# Nanobody recognition of a helix-and-loop surface on an Smr domain

A surface that mixes hydrocarbon with exposed peptide backbone poses two problems: a binder must cover the nonpolar groups and replace the hydrogen bonds that buried polar groups once made with water. The target here, a bacterial Smr domain-containing protein, presented such a site, with leucine-rich helical turns beside loops bearing serine, glycine and phenylalanine. All structures and binding effects described here were computed, not measured.

Target sequence: MSVRIVNVEEGFPTRDQALQKLAAAMPRARKDGITVLKVIHGYGSTGVGGILRPVIRNFLRQEKEAGSIQLFVNGESFSSFDTRSKQLLAGAPELLLDSDLGGNNKGVTLILL

Starting nanobody (VHH) sequence: QVQLAETGGGLVQPGGARTLSCAASESILSNSLSGWYRQAPGKPRELVAEINSKGNAAYGDSLKGRFTISRDNAANTVNLQMNNLAPEDTALYYCNAWAIVNEAVVDYWGQGTQVTVSS

The two are predicted to dock like this:
């Protein structure tokens, strides 16, 4: 069981570059036996995160509907009290020690592959 | 063989306050997810509060903002400050910690300390 971090905000990418980086990382992670991706996309006005967050989360909504991922959890909702987060934790128990658990981090989204 | 020991329980009047303390026998709490659970008679055990290694705290909705969790790394303790206690807070309170030991996730539990709020 493992977690991988994918930083799609790095280098101030366009929307398409960020999506392509995430889309390429997903099959690579599955091949490597990764169960959870933590995507760093940022948020707010101090970078490209205000643009990337909704784009990334819309893409993930489409992937969930297509059955390509089991679920995703917004970083601001990631906690031991959240139902979908409990499913993430069951898939990757080391997330109990993740620094963003309970941290209300709007700049990340966690994916259960 | 890490041991967790709770103190601070006892009988308290409604509206009163108590601080529960959980001491670890080894210096593990700064690298753990630790917290407090409680179990009232005939009810399932429920998570009350937790604090991660970075100091992020989370609380159950039933607390109504009355409880505060903190960690003292120098004393190797995790503390639960409980204010405005009511009879529904009567329960056995357990300290818990999760850590990675030799690449495995391991949990530790205390024996529990009883808090009883007189009705």
């Amino acid at each position: 069981m493992s977690v991988r971090i994918v930083n799609v905000e790095e280098g101030f990418p366009t929307r398409d570059q960020a999506l392509q980086k995430l889309a390429a990382a997903m099959p690579r992670a599955r091949k490597d036996g990764i169960t959870v991706l933590k995507v760093i996309h940022g948020y707010g006005s101090t970078g490209v995160g205000g643009i990337l967050r909704p784009v990334i989360r819309n893409f993930l909504r489409q992937e969930k509907e297509a059955g390509s991922i089991q679920l995703f959890v917004n970083g601001e909702s990631f906690s031991s009290f959240d139902t979908r987060s409990k499913q993430l934790l069951a898939g990757a128990p080391e997330l109990l020690l993740d620094s963003d658990l309970g941290g209300n981090n709007k700049g990340v989204t966690l994916i259960l592959l | 063989q890490v041991q967790l020991a709770e103190t601070g329980g006892g009988l308290v009047q409604p509206g009163g306050a108590r601080t529960l303390s959980c001491a670890a026998s080894e210096s593990i709490l700064s690298n753990s997810l630790s917290g407090w659970y409680r179990q009232a008679p005939g009810k399932p055990r429920e998570l009350v509060a937790e604090i991660n290694s970075k100091g992020n705290a989370a609380y159950g909705d039933s607390l109504k903002g009355r409880f505060t969790i903190s960690r003292d790394n120098a004393a190797n303790t995790v503390n639960l400050q409980m204010n405005n206690l009511a009879p529904e807070d009567t329960a056995l309170y357990y300290c818990n910690a999760w850590a990675i030991v030799n690449e495995a996730v391991v949990d530790y539990w205390g024996q529990g300390t009883q808090v009883t709020v007189s009705s």

Residues are numbered sequentially along each chain, not by an antibody scheme. Each design was made from, and compared with, the best one so far, called the baseline.

## 1. L33N/A99F

With L33N/A99F, the binder was predicted to hold the target far less tightly. Leu33 in CDR1 had rested against target Leu96 and Leu101, whereas Ala99 in CDR3 had no consistent partner. The variant could not be placed reliably. A polar amide may have suited those leucines poorly, although the bulky phenylalanine could also have been responsible. Neither edit was kept.

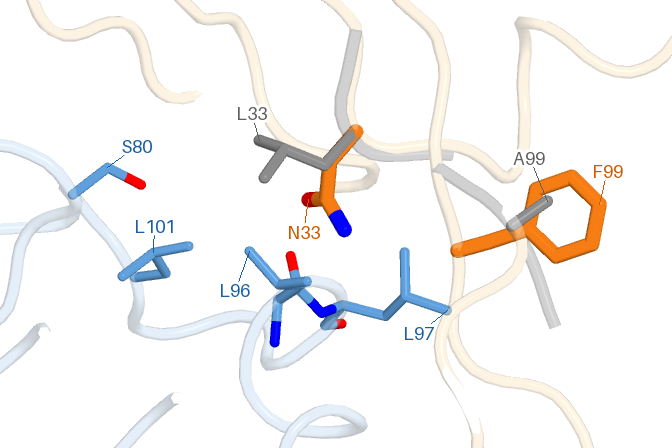
L33N/A99F laid onto the earlier pose, with old side chains gray, new ones orange, and target Ser80, Leu96, Leu97 and Leu101 blue. In every panel, a dashed line is a polar contact in that particular model; the text follows the consensus of the predictions, so the two can differ.

## 2. V105I

The V105I variant was predicted to associate far more readily than the baseline. Val105 in CDR3 had covered target Pro93 and Leu96, and isoleucine, one carbon larger, also reached Leu89. Elsewhere, binder Tyr37 gained a hydrogen bond to target Lys86, while binder Asn52 bonded to the target's Asp98 backbone and settled against its Leu101. Fuller burial of the nonpolar patch probably contributed to the gain. This design became the baseline.

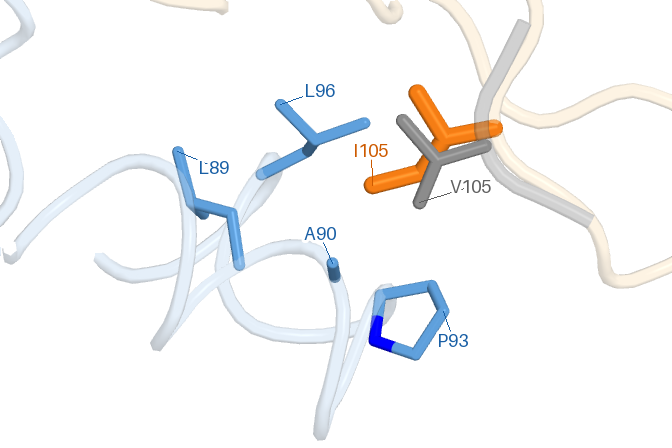
V105I, with the old binder laid onto the new pose, beside target Leu89, Ala90, Pro93 and Leu96.

## 3. S53T/W98R

After S53T/W98R, computed affinity increased. In CDR3, Trp98 had contacted target Lys86, Leu89 and Leu96, of which arginine retained only Leu96. In CDR2, Ser53 had grazed target Leu96 and Leu97, and threonine grazed only the latter. The recently gained interactions of binder Tyr37 and Asn52 disappeared, though Asn52 now bonded to the target's Ser99 backbone. These contacts did not readily explain the improvement. Both edits were carried forward.

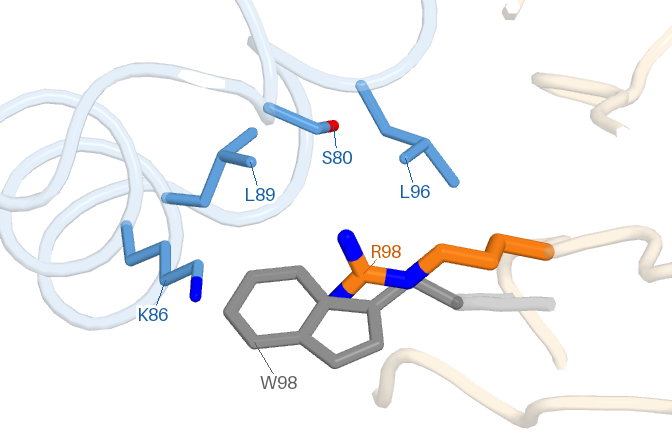
W98R beside target Ser80, Lys86, Leu89 and Leu96.

## 4. N52A/K54N

N52A/K54N made the nanobody a stronger binder in the predictions. Within CDR2, Ala52 gave up asparagine's hydrogen bonds to the backbone of target Ser99 and Leu101. However, Asn54 bonded to the backbone of Ser99, a residue that lysine had merely leaned against, and binder Asn56 took over the bond to Leu101. Binder Thr53 and Asn56 also gained packing against target Leu97 and Gly102, respectively. The redistributed bonds may have let the loop fit better. Both edits joined the baseline.

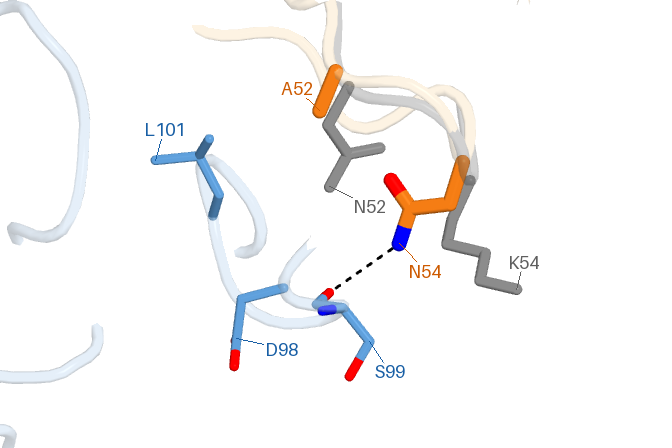
N52A/K54N beside target Asp98, Ser99 and Leu101.

## 5. L33I/A58I

With L33I/A58I, modelled binding was far weaker. Binder Leu33 had met target Leu96 and Leu101, and Ala58 in CDR2 had lain against target Phe81, but no dependable arrangement emerged for the variant. Both edits preserved nonpolar character, which suggested a problem of shape: branching near the backbone at 33, extra bulk at 58, or both. The pair was discarded.

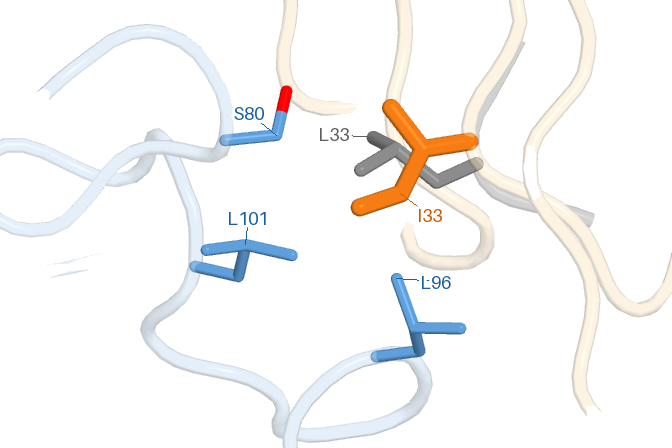
L33I beside target Ser80, Leu96 and Leu101.

## 6. S30K/I100L

The S30K/I100L variant was expected to associate about as readily as the baseline. Position 30 in CDR1 had no lasting target contact before or after. In CDR3, Leu100 exchanged isoleucine's partners, target Leu96 and Leu97, for Pro93 and Glu94, and binder Thr53 also lost Leu97. The new packing may have offset these losses. The baseline stood.

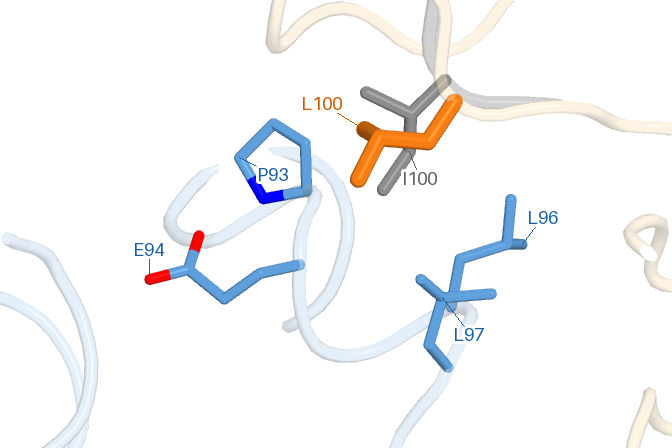
I100L beside target Pro93, Glu94, Leu96 and Leu97.

## 7. A58P/I100W

After A58P/I100W, predicted affinity fell sharply. Binder Pro58 kept target Phe81 and added Ser79 and Gly102. Binder Trp100 moved from target Leu96 and Leu97 to Pro93 and Glu94, and binder Arg98 lost Leu96. Leucine had made the same move without penalty, so tryptophan's bulk or proline's constraint on the backbone seemed a likelier cause. Neither edit was retained.

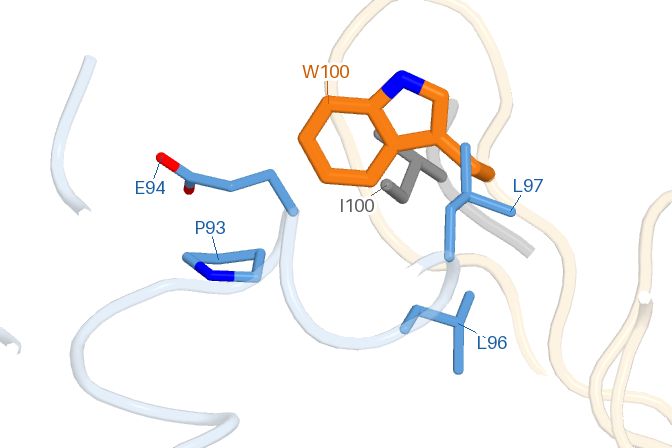
I100W beside target Pro93, Glu94, Leu96 and Leu97.

## 8. N31Q/I105R

N31Q/I105R made the nanobody a far weaker binder in the predictions. Asn31 in CDR1 had only brushed target Leu97, whereas binder Ile105 had covered target Leu89, Pro93 and Leu96. The variant's placement was uncertain. The cost of burying a charge against hydrocarbon was a plausible cause, though the arginine was not tested alone. Both edits were dropped.

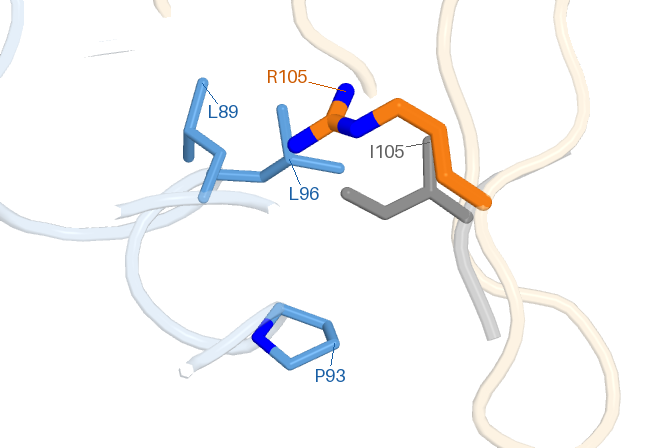
I105R laid onto the earlier pose, beside target Leu89, Pro93 and Leu96.

## 9. V101I/D107E

With V101I/D107E, the binder was predicted to hold the target about as tightly. Neither CDR3 position engaged the target steadily before or after these conservative edits. Binder Arg98 gained a hydrogen bond to target Ser80 without evident benefit, and the baseline was unchanged.

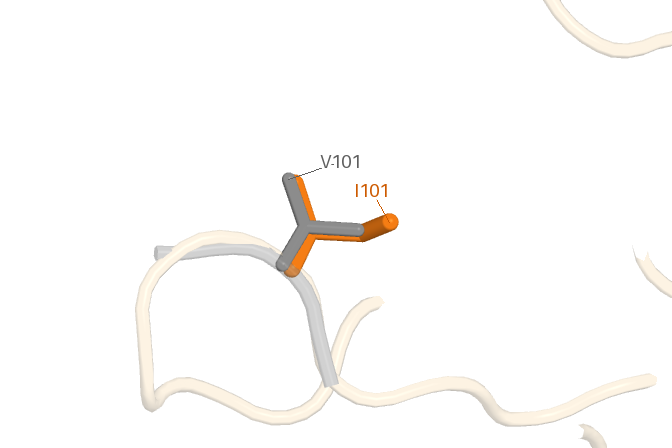
V101I, with no target residue near enough to be drawn.

## 10. Y59R/I105D

The Y59R/I105D variant was computed to associate far less readily. Tyr59 in CDR2 had made only glancing contact with target Phe81, while binder Ile105 had occupied the patch of target Leu89, Pro93 and Leu96. No trustworthy bound geometry was found. Charges of both signs at 105 had now accompanied large losses, suggesting a need for hydrocarbon there, although each came with a second edit. The design was set aside.

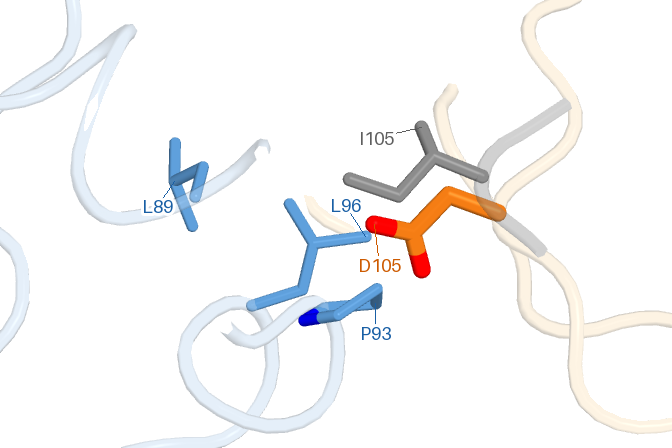
I105D laid onto the earlier pose, beside target Leu89, Pro93 and Leu96.

## 11. L33V/I100V

After L33V/I100V, expected affinity decreased. Both shortened side chains still met target Leu96, but Val33 lost target Leu101 and Val100 lost target Leu97. Target Ser80 gained a hydrogen bond from binder Arg98 and lost its packing with binder Glu50. Since position 100 had given up Leu97 harmlessly in design 6, suspicion fell more on Val33. Neither edit was kept.

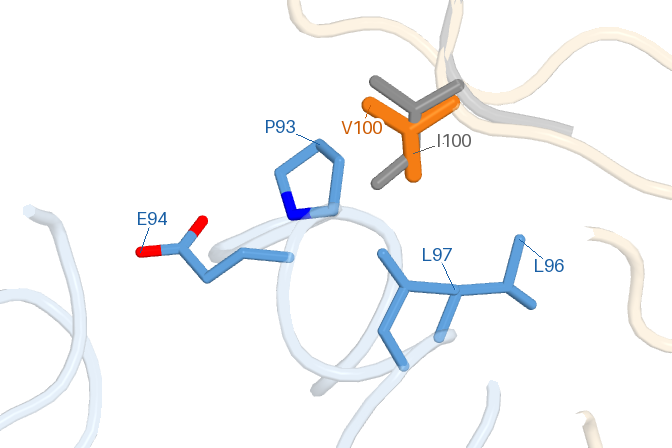
I100V beside target Pro93, Glu94, Leu96 and Leu97.

## 12. I100L

I100L alone left predicted binding strength about the same. The binder's leucine lay against target Pro93 in place of Leu96 and Leu97, suggesting that a side chain of this size could serve in either location. Isoleucine stayed in the baseline.

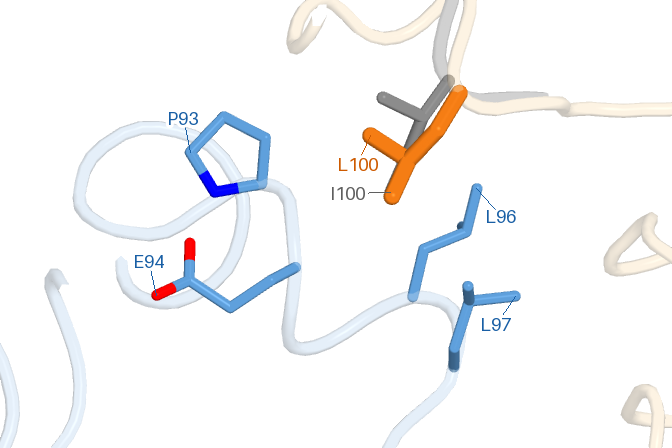
I100L near target Pro93, Glu94, Leu96 and Leu97.

## 13. I100L/E103G

With I100L/E103G, modelled binding was about as tight as before. Binder Leu100 again shifted from the target's leucines to its Pro93 and Glu94, and binder Thr53 lost target Leu97. Position 103 in CDR3 skimmed target Pro93 as either glutamate or glycine, so its carboxylate seemed dispensable. The edits were not adopted.

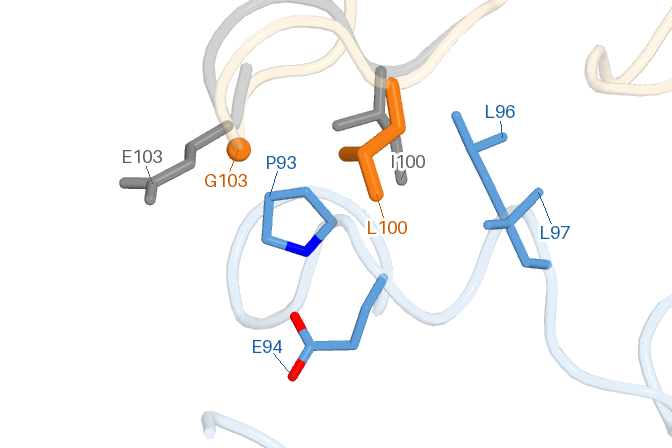
I100L/E103G beside target Pro93, Glu94, Leu96 and Leu97.

## 14. E103G/A104V

The E103G/A104V variant was predicted to associate about as readily as the baseline. Binder residue 103 remained at the fringe of target Pro93, and its CDR3 neighbor found no regular partner as alanine or valine. Both probably lay too far out to matter much, and the baseline stood.

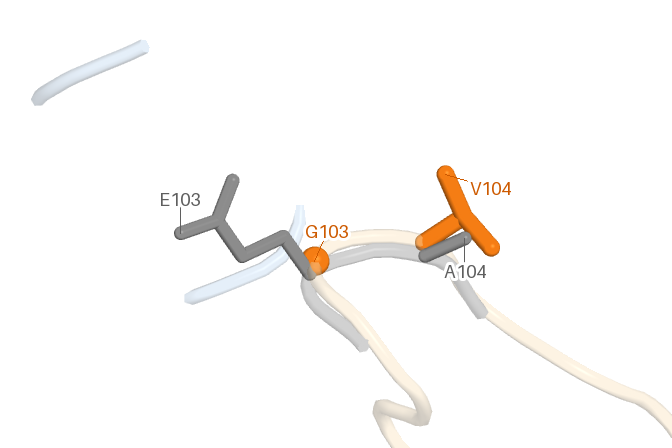
E103G/A104V, with no target residue near enough to be drawn.

## 15. V101I/N102R

After V101I/N102R, computed affinity stayed roughly level. Neither the old nor the new CDR3 side chains made persistent target contacts, which probably explained why an added charge was tolerated here. Neither edit was carried forward.

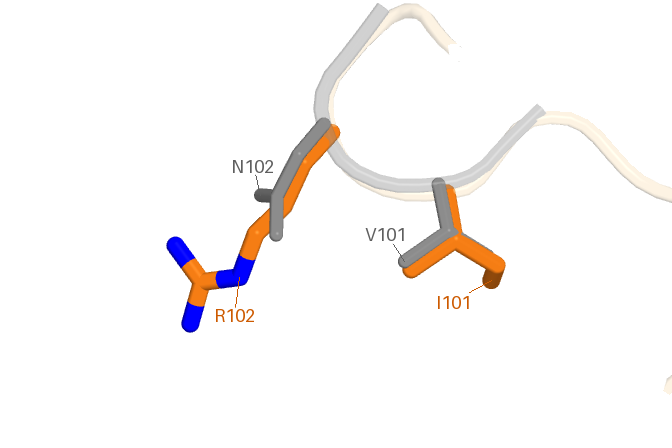
V101I/N102R, with no target residue close enough to appear.

## 16. N54P/R98K

N54P/R98K left the nanobody about equally strong as a predicted binder. Lys98 met target Leu96 as arginine had, perhaps through a similar hydrocarbon stem. Pro54 replaced the hydrogen bond to the target's Ser99 backbone with simple packing, and binder Thr53 lost target Leu97. That bond therefore appeared replaceable, at least in this pairing. The baseline was retained.

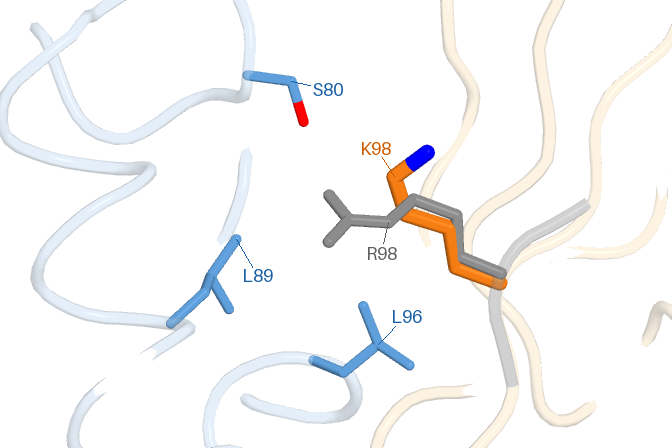
R98K beside target Ser80, Leu89 and Leu96.

## 17. E50S/E103F

With E50S/E103F, the binder was predicted to hold the target far less tightly. Glu50 in CDR2 had nestled against target Ser80, bonding to both its backbone and its hydroxyl, while binder Glu103 had only grazed target Pro93. The variant could not be positioned with confidence. Serine was probably too short to preserve those bonds, although harm from the phenylalanine could not be excluded. Both edits were discarded.

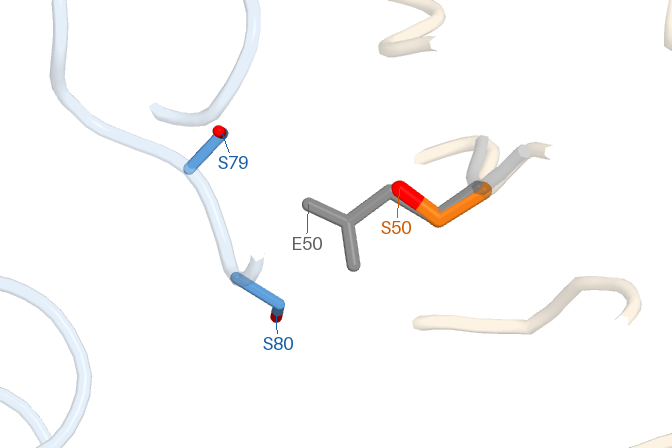
E50S laid onto the earlier pose, beside target Ser79 and Ser80.

## What the target favored

The best binder was design 4, which carried N52A/S53T/K54N/W98R/V105I. It was predicted to bind far better than the starting nanobody, and its interface was modelled with confidence.

Final sequence: QVQLAETGGGLVQPGGARTLSCAASESILSNSLSGWYRQAPGKPRELVAEIATNGNAAYGDSLKGRFTISRDNAANTVNLQMNNLAPEDTALYYCNARAIVNEAIVDYWGQGTQVTVSS

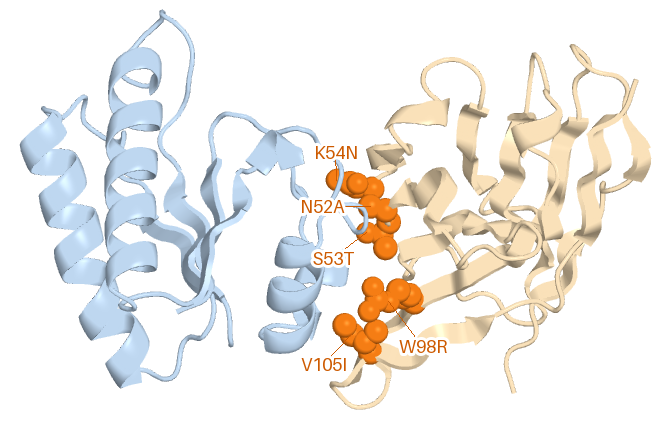
The final complex, with the target pale blue, the binder pale orange, and side chains that differ from the start as orange spheres.

The predictions favored well-fitted aliphatic side chains over the target's leucines. The clearest case, isolated by a single edit, was binder Ile105 across target Leu89, Pro93 and Leu96. Binder Leu33 bridged target Leu96 and Leu101, and every design that replaced it fared worse, though always with a second edit. Binder position 100 accepted isoleucine or leucine, and 98 accepted arginine or lysine.

Along the target's loops, the predictions favored polar groups able to reach the backbone: binder Glu50 at target Ser80, and binder Asn56 at target Ser99 and Leu101, alongside Ala52, Thr53 and a replaceable Asn54 in CDR2. The binder's small Ala58 and its framework Leu47 lay against target Phe81. Leu47 and Asn56 were never varied, so their roles rested on contacts alone.

The changes to avoid, all inferred from paired edits to the binder, were charge at 105, a shorter, polar or differently branched residue at 33, a short side chain at 50, isoleucine or proline at 58, and tryptophan at 100. Edits confined to the periphery of CDR3 left predicted binding essentially unchanged.